# Designing an antibody Fv against ribosomal protein bL12

A glutamate near the end of a helix marks this site on bL12, a protein of the large ribosomal subunit of Streptomyces antibioticus. Beside it lie a leucine, a short polar loop and a strand that mixes hydrophobic and charged side chains.

Target: MALTQDELLAEFEGMTLIQLSEFVKAFEEKFDVTAAAAAPVVVAGGAAGGAAAEAEEEKDEFDVILTGAGDKKIQVIKVVRELTSLGLKEAKDLVDGTPKPVLEKVNKEAADKAAEALKGAGASVEVK

Starting Fv: VH: QVQLVQSGAEVQKPGASVKVSCKASGYIFLDGFINWVRQATGQGLEWMGWMNLKFDIAGYAQKFQGRVTLTRNTSISTAYMELTSLRSEDTAVYYCATPRRSSGSPRTALTYWGQGTLVTVSS VL: DIQLTQSPSSLSASVGDSVTITCRASQGVETTLAWYQQRPGKVPEVLIYAASNLQSGVPSRFSGSGSGTDFTLTISSLQPEDVATYYCQKADGFYYTFGQGTRLEIK

The predicted pose of the binder on its target:
Amino acid sequence: MALTQDELLAEFEGMTLIQLSEFVKAFEEKFDVTAAAAAPVVVAGGAAGGAAAEAEEEKDEFDVILTGAGDKKIQVIKVVRELTSLGLKEAKDLVDGTPKPVLEKVNKEAADKAAEALKGAGASVEVK
Amino acid sequence: QVQLVQSGAEVQKPGASVKVSCKASGYIFLDGFINWVRQATGQGLEWMGWMNLKFDIAGYAQKFQGRVTLTRNTSISTAYMELTSLRSEDTAVYYCATPRRSSGSPRTALTYWGQGTLVTVSS
Amino acid sequence: DIQLTQSPSSLSASVGDSVTITCRASQGVETTLAWYQQRPGKVPEVLIYAASNLQSGVPSRFSGSGSGTDFTLTISSLQPEDVATYYCQKADGFYYTFGQGTRLEIK
Repeated sequence: MALTQDELLAEFEGMTLIQLSEFVKAFEEKFDVTAAAAAPVVVAGGAAGGAAAEAEEEKDEFDVILTGAGDKKIQVIKVVRELTSLGLKEAKDLVDGTPKPVLEKVNKEAADKAAEALKGAGASVEVK
Repeated sequence: QVQLVQSGAEVQKPGASVKVSCKASGYIFLDGFINWVRQATGQGLEWMGWMNLKFDIAGYAQKFQGRVTLTRNTSISTAYMELTSLRSEDTAVYYCATPRRSSGSPRTALTYWGQGTLVTVSS
Repeated sequence: DIQLTQSPSSLSASVGDSVTITCRASQGVETTLAWYQQRPGKVPEVLIYAASNLQSGVPSRFSGSGSGTDFTLTISSLQPEDVATYYCQKADGFYYTFGQGTRLEIK
């Protein structure tokens, strides 16, 4: 007894975005595949974040740089999607291409919130 | 379906502040990324900033840094844009807008727009 | 930081014409560029996302192309309802910016 594509899509419409994210994660693990990604699309990375070390006393704009995903790459990808408007493929490419900025030109509070979320998922992060 | 409904028109004096609301429906509010864009009469679109509703994080265009504050009230699914030290040049229609979620290419345009809020700054 | 420059700033064309609007970015933006139509008195509406993808419900006479720094919006077989101002926008989730707009009129 097989569900049609339309019946499956109807079930997914009833799910919250969090439930759907967890389903995609379980699906990828079960079948050892990656959804909708051309994994080697690596774009020239690096925000222009040159060290303006001499002007540190009233820095009011910060970049949040993902420097590594650690052992929990899928969880880091989830947090990157939540911090940005990036889709799954773009978030995966960002995480695969570290070091990469996740946020640019945000205030200290925003940078710290984002860094804590990424570190909580197991990522290595720089705020500069 | 996603719907953004903004507060009504405002008239303010120079030096005052204005706070425009944007009530969202048709999706999970905390998954939203609300952007604010303004348009002076006969002029182009000018991006002001975005807000990540889940983390209470905002980013601002450099031009507006220090004068604009983006906030939200999650219990009523409403985002806010406050602009201070108003000048006559701030007279514009202010829009909230959000990108489509769960699309196959979510590095995408602002798909859903509020109806706009006219803010007039005059003495 | 990234500037988007549209060309031309305005144009006038006849029904049935094919018109092209260009958008040049001051730095490469890959394919993270969108096109909007704003009809007089209306809110902006998405035409094209990710440089070349047609938004659902948009007529197929609209098409987008380009990557990196040079992008085009093409309207084939111009219709009277296409009177609008057209904007390009960088939309990559980090920093958003709009081009200055291109006003299209029908002769």

All structures and binding outcomes here are computational estimates, and none has been measured. Numbering is sequential along each chain. Binder residues carry VH or VL, and unprefixed residues belong to the target.

Initially, VH K54 forms a salt bridge with that glutamate, E82, and VH N52 hydrogen-bonds to the neighboring backbone. VL CDR3 faces the strand from P101 to V106. Each variant is compared with the baseline, the best design so far.

## Hydrophobic contacts around L83 and L103

Variant 1 combines VH F55K with VL F94L and ranks far worse. Originally, VH F55 lies against E82, L83 and A117, and VL F94 against P101 and V102. No reliable pose emerges for the variant. Lysine may suit that largely nonpolar helical patch poorly, but either mutation could be responsible.

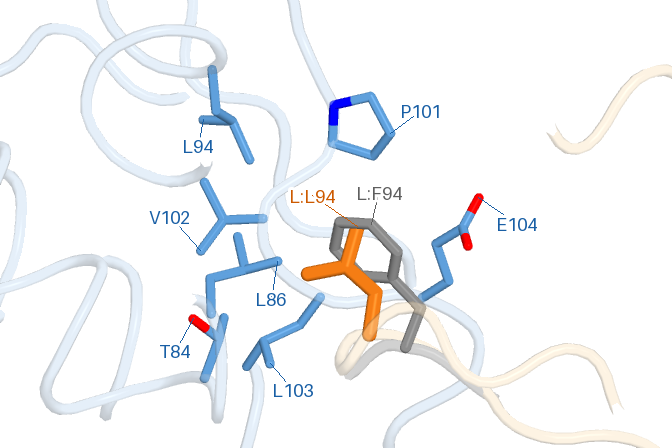
VL F94L near target P101, V102 and L103, with the old side chain gray, the new one orange and target residues blue. Dashes in these pictures mark polar contacts in a single prediction; only those that persist from model to model count as bonds in the text.

Variant 2, VH F33V with VH I57V, is a large predicted loss. VH F33 had covered L83, T84 and S85, while VH I57 met A110, K113 and A114. Shrinking both may remove too much packing, though the new pose is too uncertain to tell.

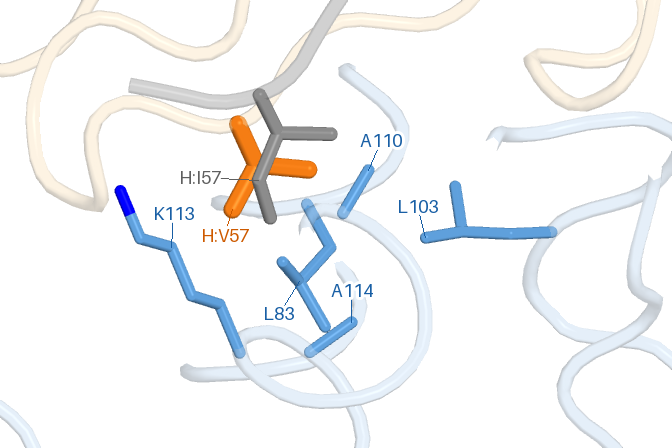
VH I57V with target L103, A110, K113 and A114.

With VH W50Y, variant 3 ranks about the same. Tyrosine only grazes L103, where tryptophan had packed, and VL Y96 loses its hydrogen bond to S85. VL F94 now reaches L103, perhaps compensating. The baseline stays.

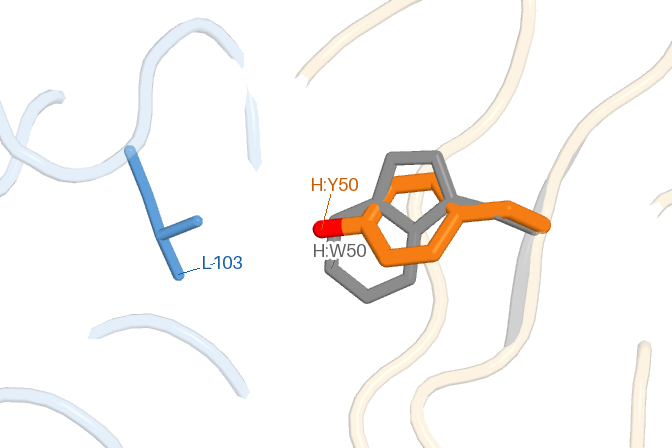
VH W50Y beside target L103.

## The helix bearing K113

Variant 4 pairs VH D56E with VH P99L and leaves predicted binding essentially unchanged. Glutamate preserves both the salt bridge and the backbone hydrogen bond with K113, so either acid seems to serve. VH L99, like the proline, merely brushes S85. Neither mutation is kept.

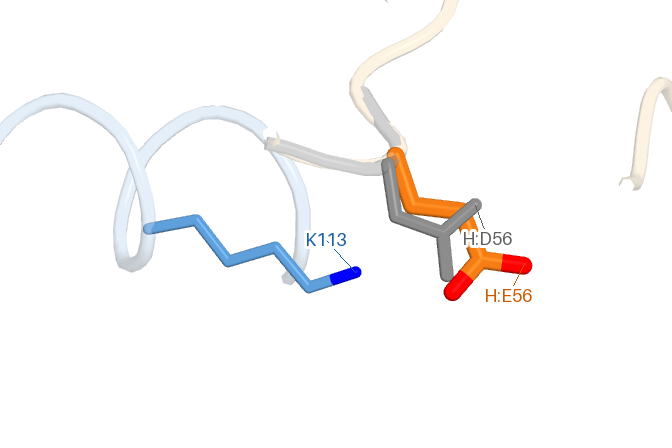
VH D56E beside target K113.

VH D56Y and VH P99R, together in variant 5, are predicted to weaken binding. Tyrosine cannot replace the charge that paired with K113, and arginine adds bulk and charge near S85. Without a dependable pose, neither explanation can be checked.

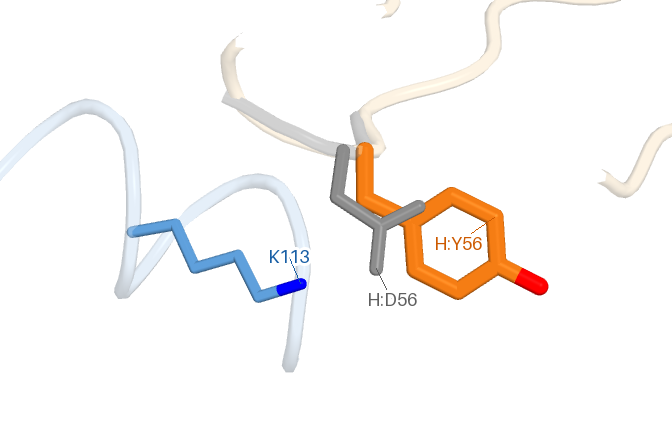
VH D56Y with target K113.

Variant 6 carries VH D56W alone and ranks worse. The backbone hydrogen bond with K113 survives, but the salt bridge disappears. Together with the other substitutions here, this suggests that the negative charge matters. The starting design remains the baseline.

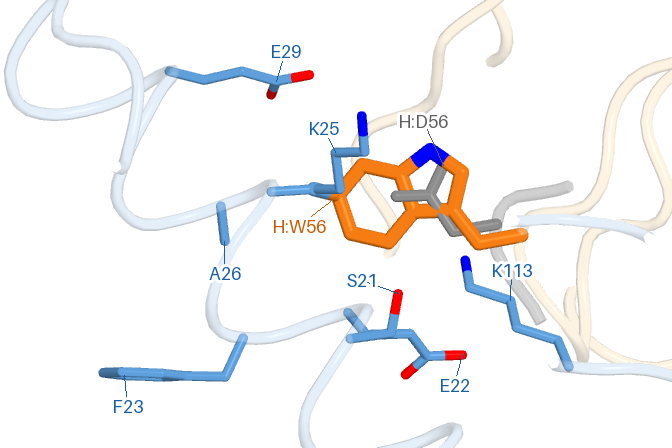
VH D56W with target K113 and nearby residues including E22, K25 and E29.

## The S85 loop and the neighboring strand

Variant 7, VH F33I with VL F94N, is a predicted gain and becomes the baseline. The pose shifts, and VH I33 rests on T84 alone. VL N94 gives up the ring's contacts with P101 and V102 and lightly touches L83 and L103. VH W50 gains V106, while the VL D1 salt bridge to K105 and the VL Y96 hydrogen bond to S85 vanish. Smaller side chains may let the Fv settle better, but neither mutation can be credited alone.

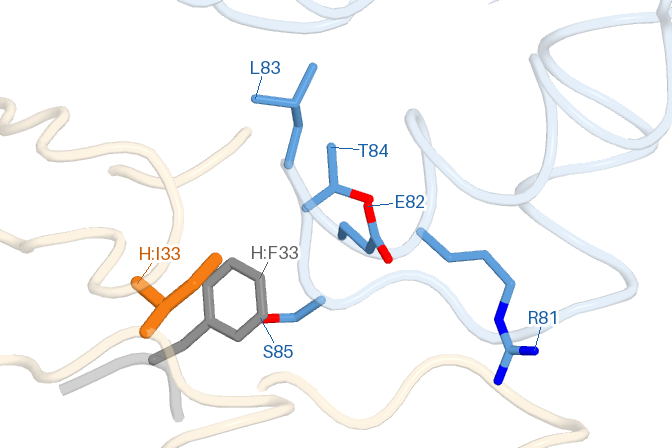
VH F33I beside target L83, T84 and S85.

In variant 8, VL Y95R is predicted to strengthen binding and is carried forward. Tyrosine had packed against K105 and hydrogen-bonded to its backbone. Arginine keeps only the packing and puts positive charge near the lysine, so the local contacts do not explain the gain. The shifted pose may help: it restores the salt bridge from VL D1 to K105, although VH I57 leaves A114.

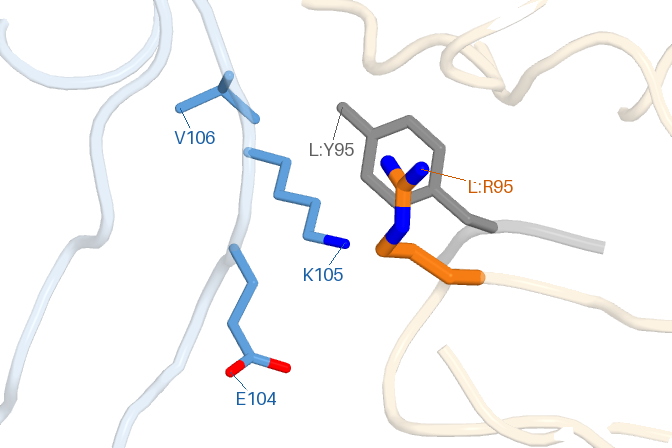
VL Y95R with target E104, K105 and V106.

Variant 9 brings VH S105N and VL R95E, and ranks far worse. Glutamate might seem a natural partner for K105, yet it makes no lasting target contact, whereas arginine packed there. VH N105 skims G87, as serine did. In the altered pose, VL N94 loses the hydrogen bonds it makes in the baseline to the backbone of L83 and S85, and bonds to the E104 backbone instead. That rearrangement may account for the loss.

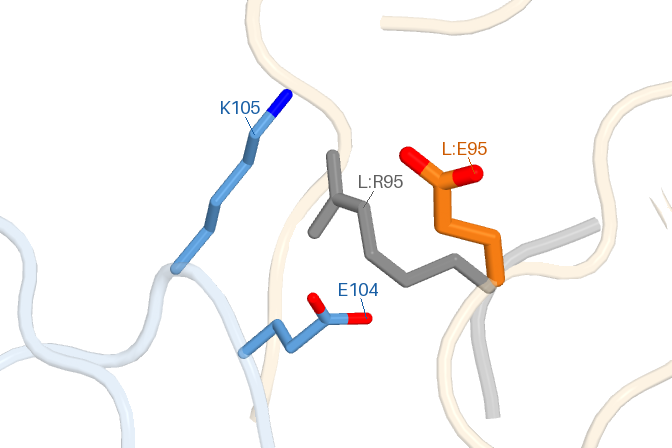
VL R95E with target E104 and K105.

VL T31I plus VL D92Y makes variant 10 a predicted loss. Neither side chain at VL 31 holds a contact with the target. VL Y92 replaces an acid near E104 and packs against P101 and E104, which looks attractive locally. However, the pose moves, VH W50 leaves V106, and VL N94 loses its bond to the L83 backbone. These costs may outweigh the new packing.

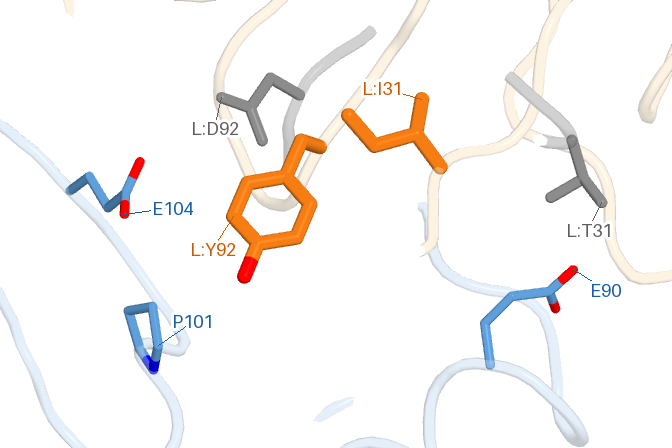
VL D92Y and VL T31I, with target E90, P101 and E104.

Variant 11, VH S105G with VL D92H, ranks level with the baseline. Histidine replaces the like-charge pairing at E104 with a hydrogen bond, while VH G105 only grazes G87 and E90. The seemingly better chemistry brings no net benefit in this pair, and neither mutation is kept.

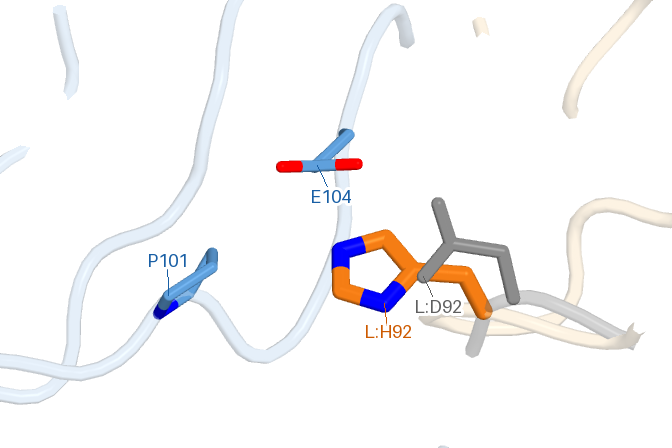
VL D92H beside target P101 and E104.

## Packing across the helices, loop and strand

Variant 12 combines VH W50Q with VH I57L and is predicted to weaken binding greatly. Tryptophan had covered L103 and V106, but glutamine finds no steady contact. VH L57 retains A110 and trades K113 for L103, while VL N94 loses its bonds to L83 and S85. Since tyrosine was tolerated at VH 50 in an earlier baseline, an aromatic ring may be what this hydrophobic patch needs, though VH I57L could also contribute.

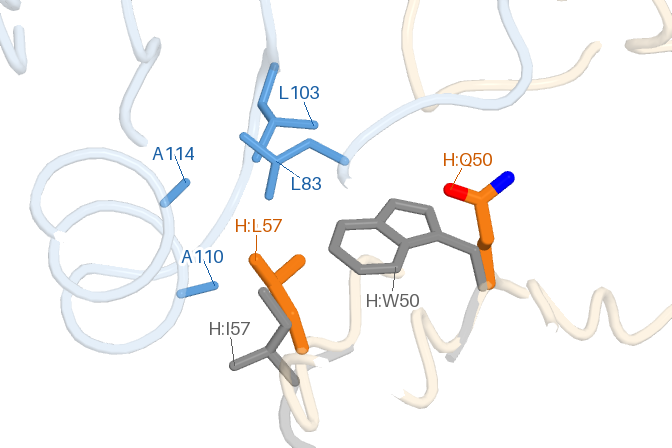
VH I57L and VH W50Q, with target L83, L103, A110 and A114.

With VH F55Y and VL G93L, variant 13 ranks better and becomes the baseline. Tyrosine keeps the ring against E82, L83 and A117, and its hydroxyl allows a new hydrogen bond to E82. VL L93 packs against P101, V102 and E104, where glycine made no stable contact. The pose shifts, and both additions plausibly help, but their shares are unknown.

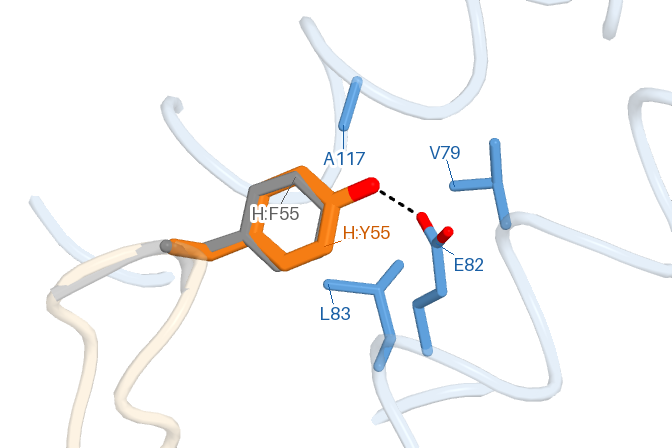
VH F55Y with target V79, E82, L83 and A117.

Variant 14, VH I33T alone, is a large predicted loss. Isoleucine had packed against T84, whereas the smaller, polar threonine only brushes S85. As the pose moves, VH W50 loses V106 and VL N94 loses its L83 bond. Hydrophobic bulk here seems to help position the whole Fv.

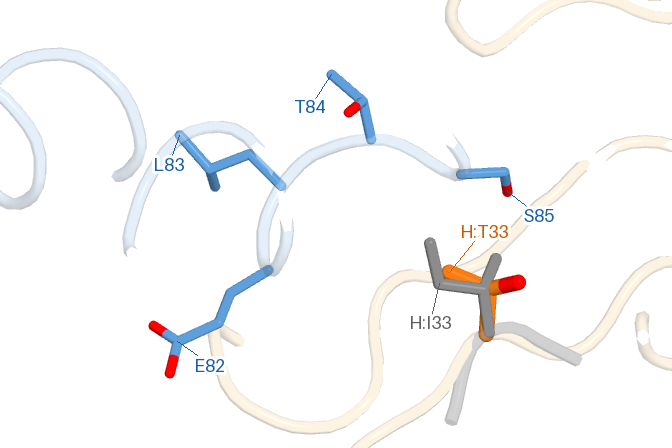
VH I33T with target E82, L83, T84 and S85.

VH P99I and VL D92Y, in variant 15, rank worse. VH I99 stays as marginal to S85 as proline, and VL Y92 now makes only glancing contact with P101 and E104. The shifted pose separates VH I33 from T84, VH W50 from V106, and VL N94 from the L83 backbone. Tyrosine at VL 92 is again associated with a loss, though it is never tested alone.

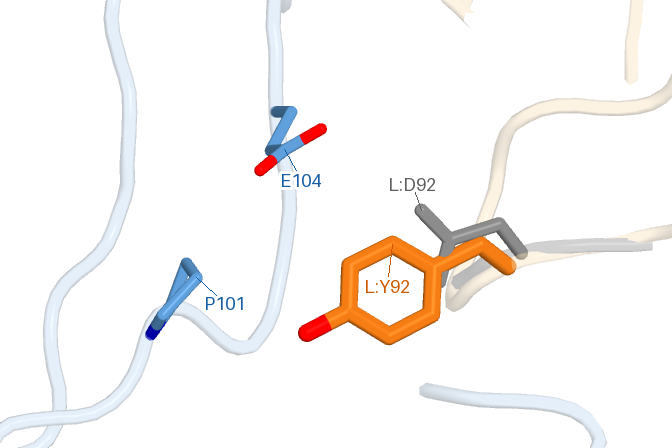
VL D92Y with target P101 and E104.

Variant 16, VL V29I, is predicted to weaken binding. Neither residue makes steady contact with the target, so the effect is probably indirect, perhaps through loop packing. The pose shifts, again costing VH W50 its V106 contact and VL N94 its L83 bond. The mutation is dropped.

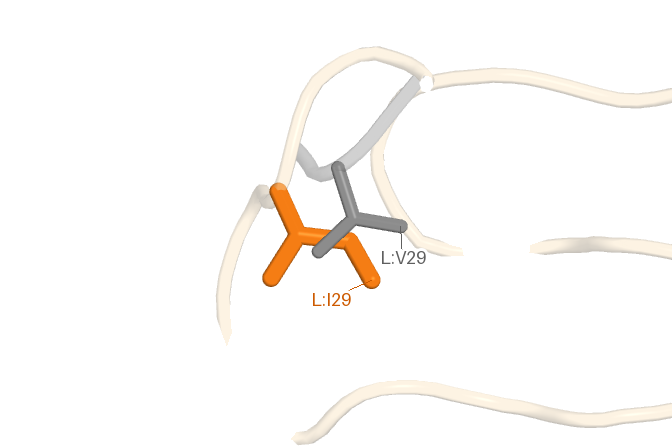
VL V29I, with no target residue close enough to be drawn.

## The interface as a whole

The best design is variant 13, which carries VH F33I, VH F55Y, VL G93L, VL F94N and VL Y95R. It ranks far better than the start, and its interface is predicted with confidence.

Final Fv: VH: QVQLVQSGAEVQKPGASVKVSCKASGYIFLDGIINWVRQATGQGLEWMGWMNLKYDIAGYAQKFQGRVTLTRNTSISTAYMELTSLRSEDTAVYYCATPRRSSGSPRTALTYWGQGTLVTVSS VL: DIQLTQSPSSLSASVGDSVTITCRASQGVETTLAWYQQRPGKVPEVLIYAASNLQSGVPSRFSGSGSGTDFTLTISSLQPEDVATYYCQKADLNRYTFGQGTRLEIK

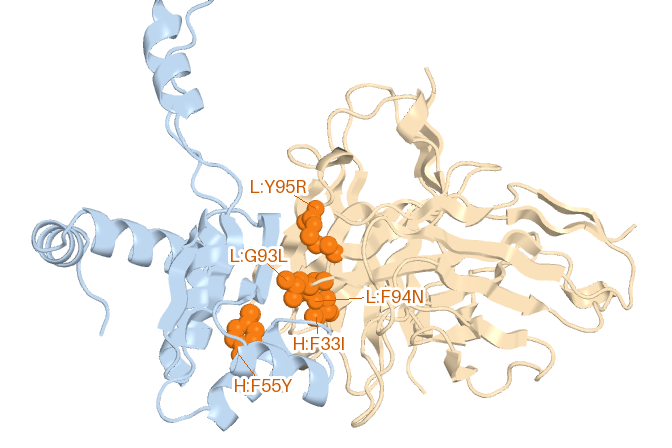
The final complex, with the target pale blue, the binder pale orange and side chains that differ from the start as orange spheres.

On the helices, the predictions favor complementary charges beside hydrophobic packing. VH K54, VH N52 and VH Y55 surround E82, with the tyrosine also covering L83 and A117. K113 prefers an acid at VH 56, next to VH I57, which reaches A110.

At the loop, they favor isoleucine at VH 33 against T84, with the small, polar VL N94 bonding to the L83 and S85 backbone. Along the strand, they favor an aromatic at VH 50 over L103 and V106, leucine at VL 93 over P101 and V102, and arginine at VL 95 against K105, which pairs with VL D1.

The predictions argue against removing the VH 56 charge, placing threonine at VH 33 and, less certainly, placing tyrosine at VL 92. They also caution against judging by charge alone, since the best design keeps like charges near both E104 and K105. A locally appealing mutation is best avoided if it pulls VL N94 off the L83 backbone or VH W50 off V106.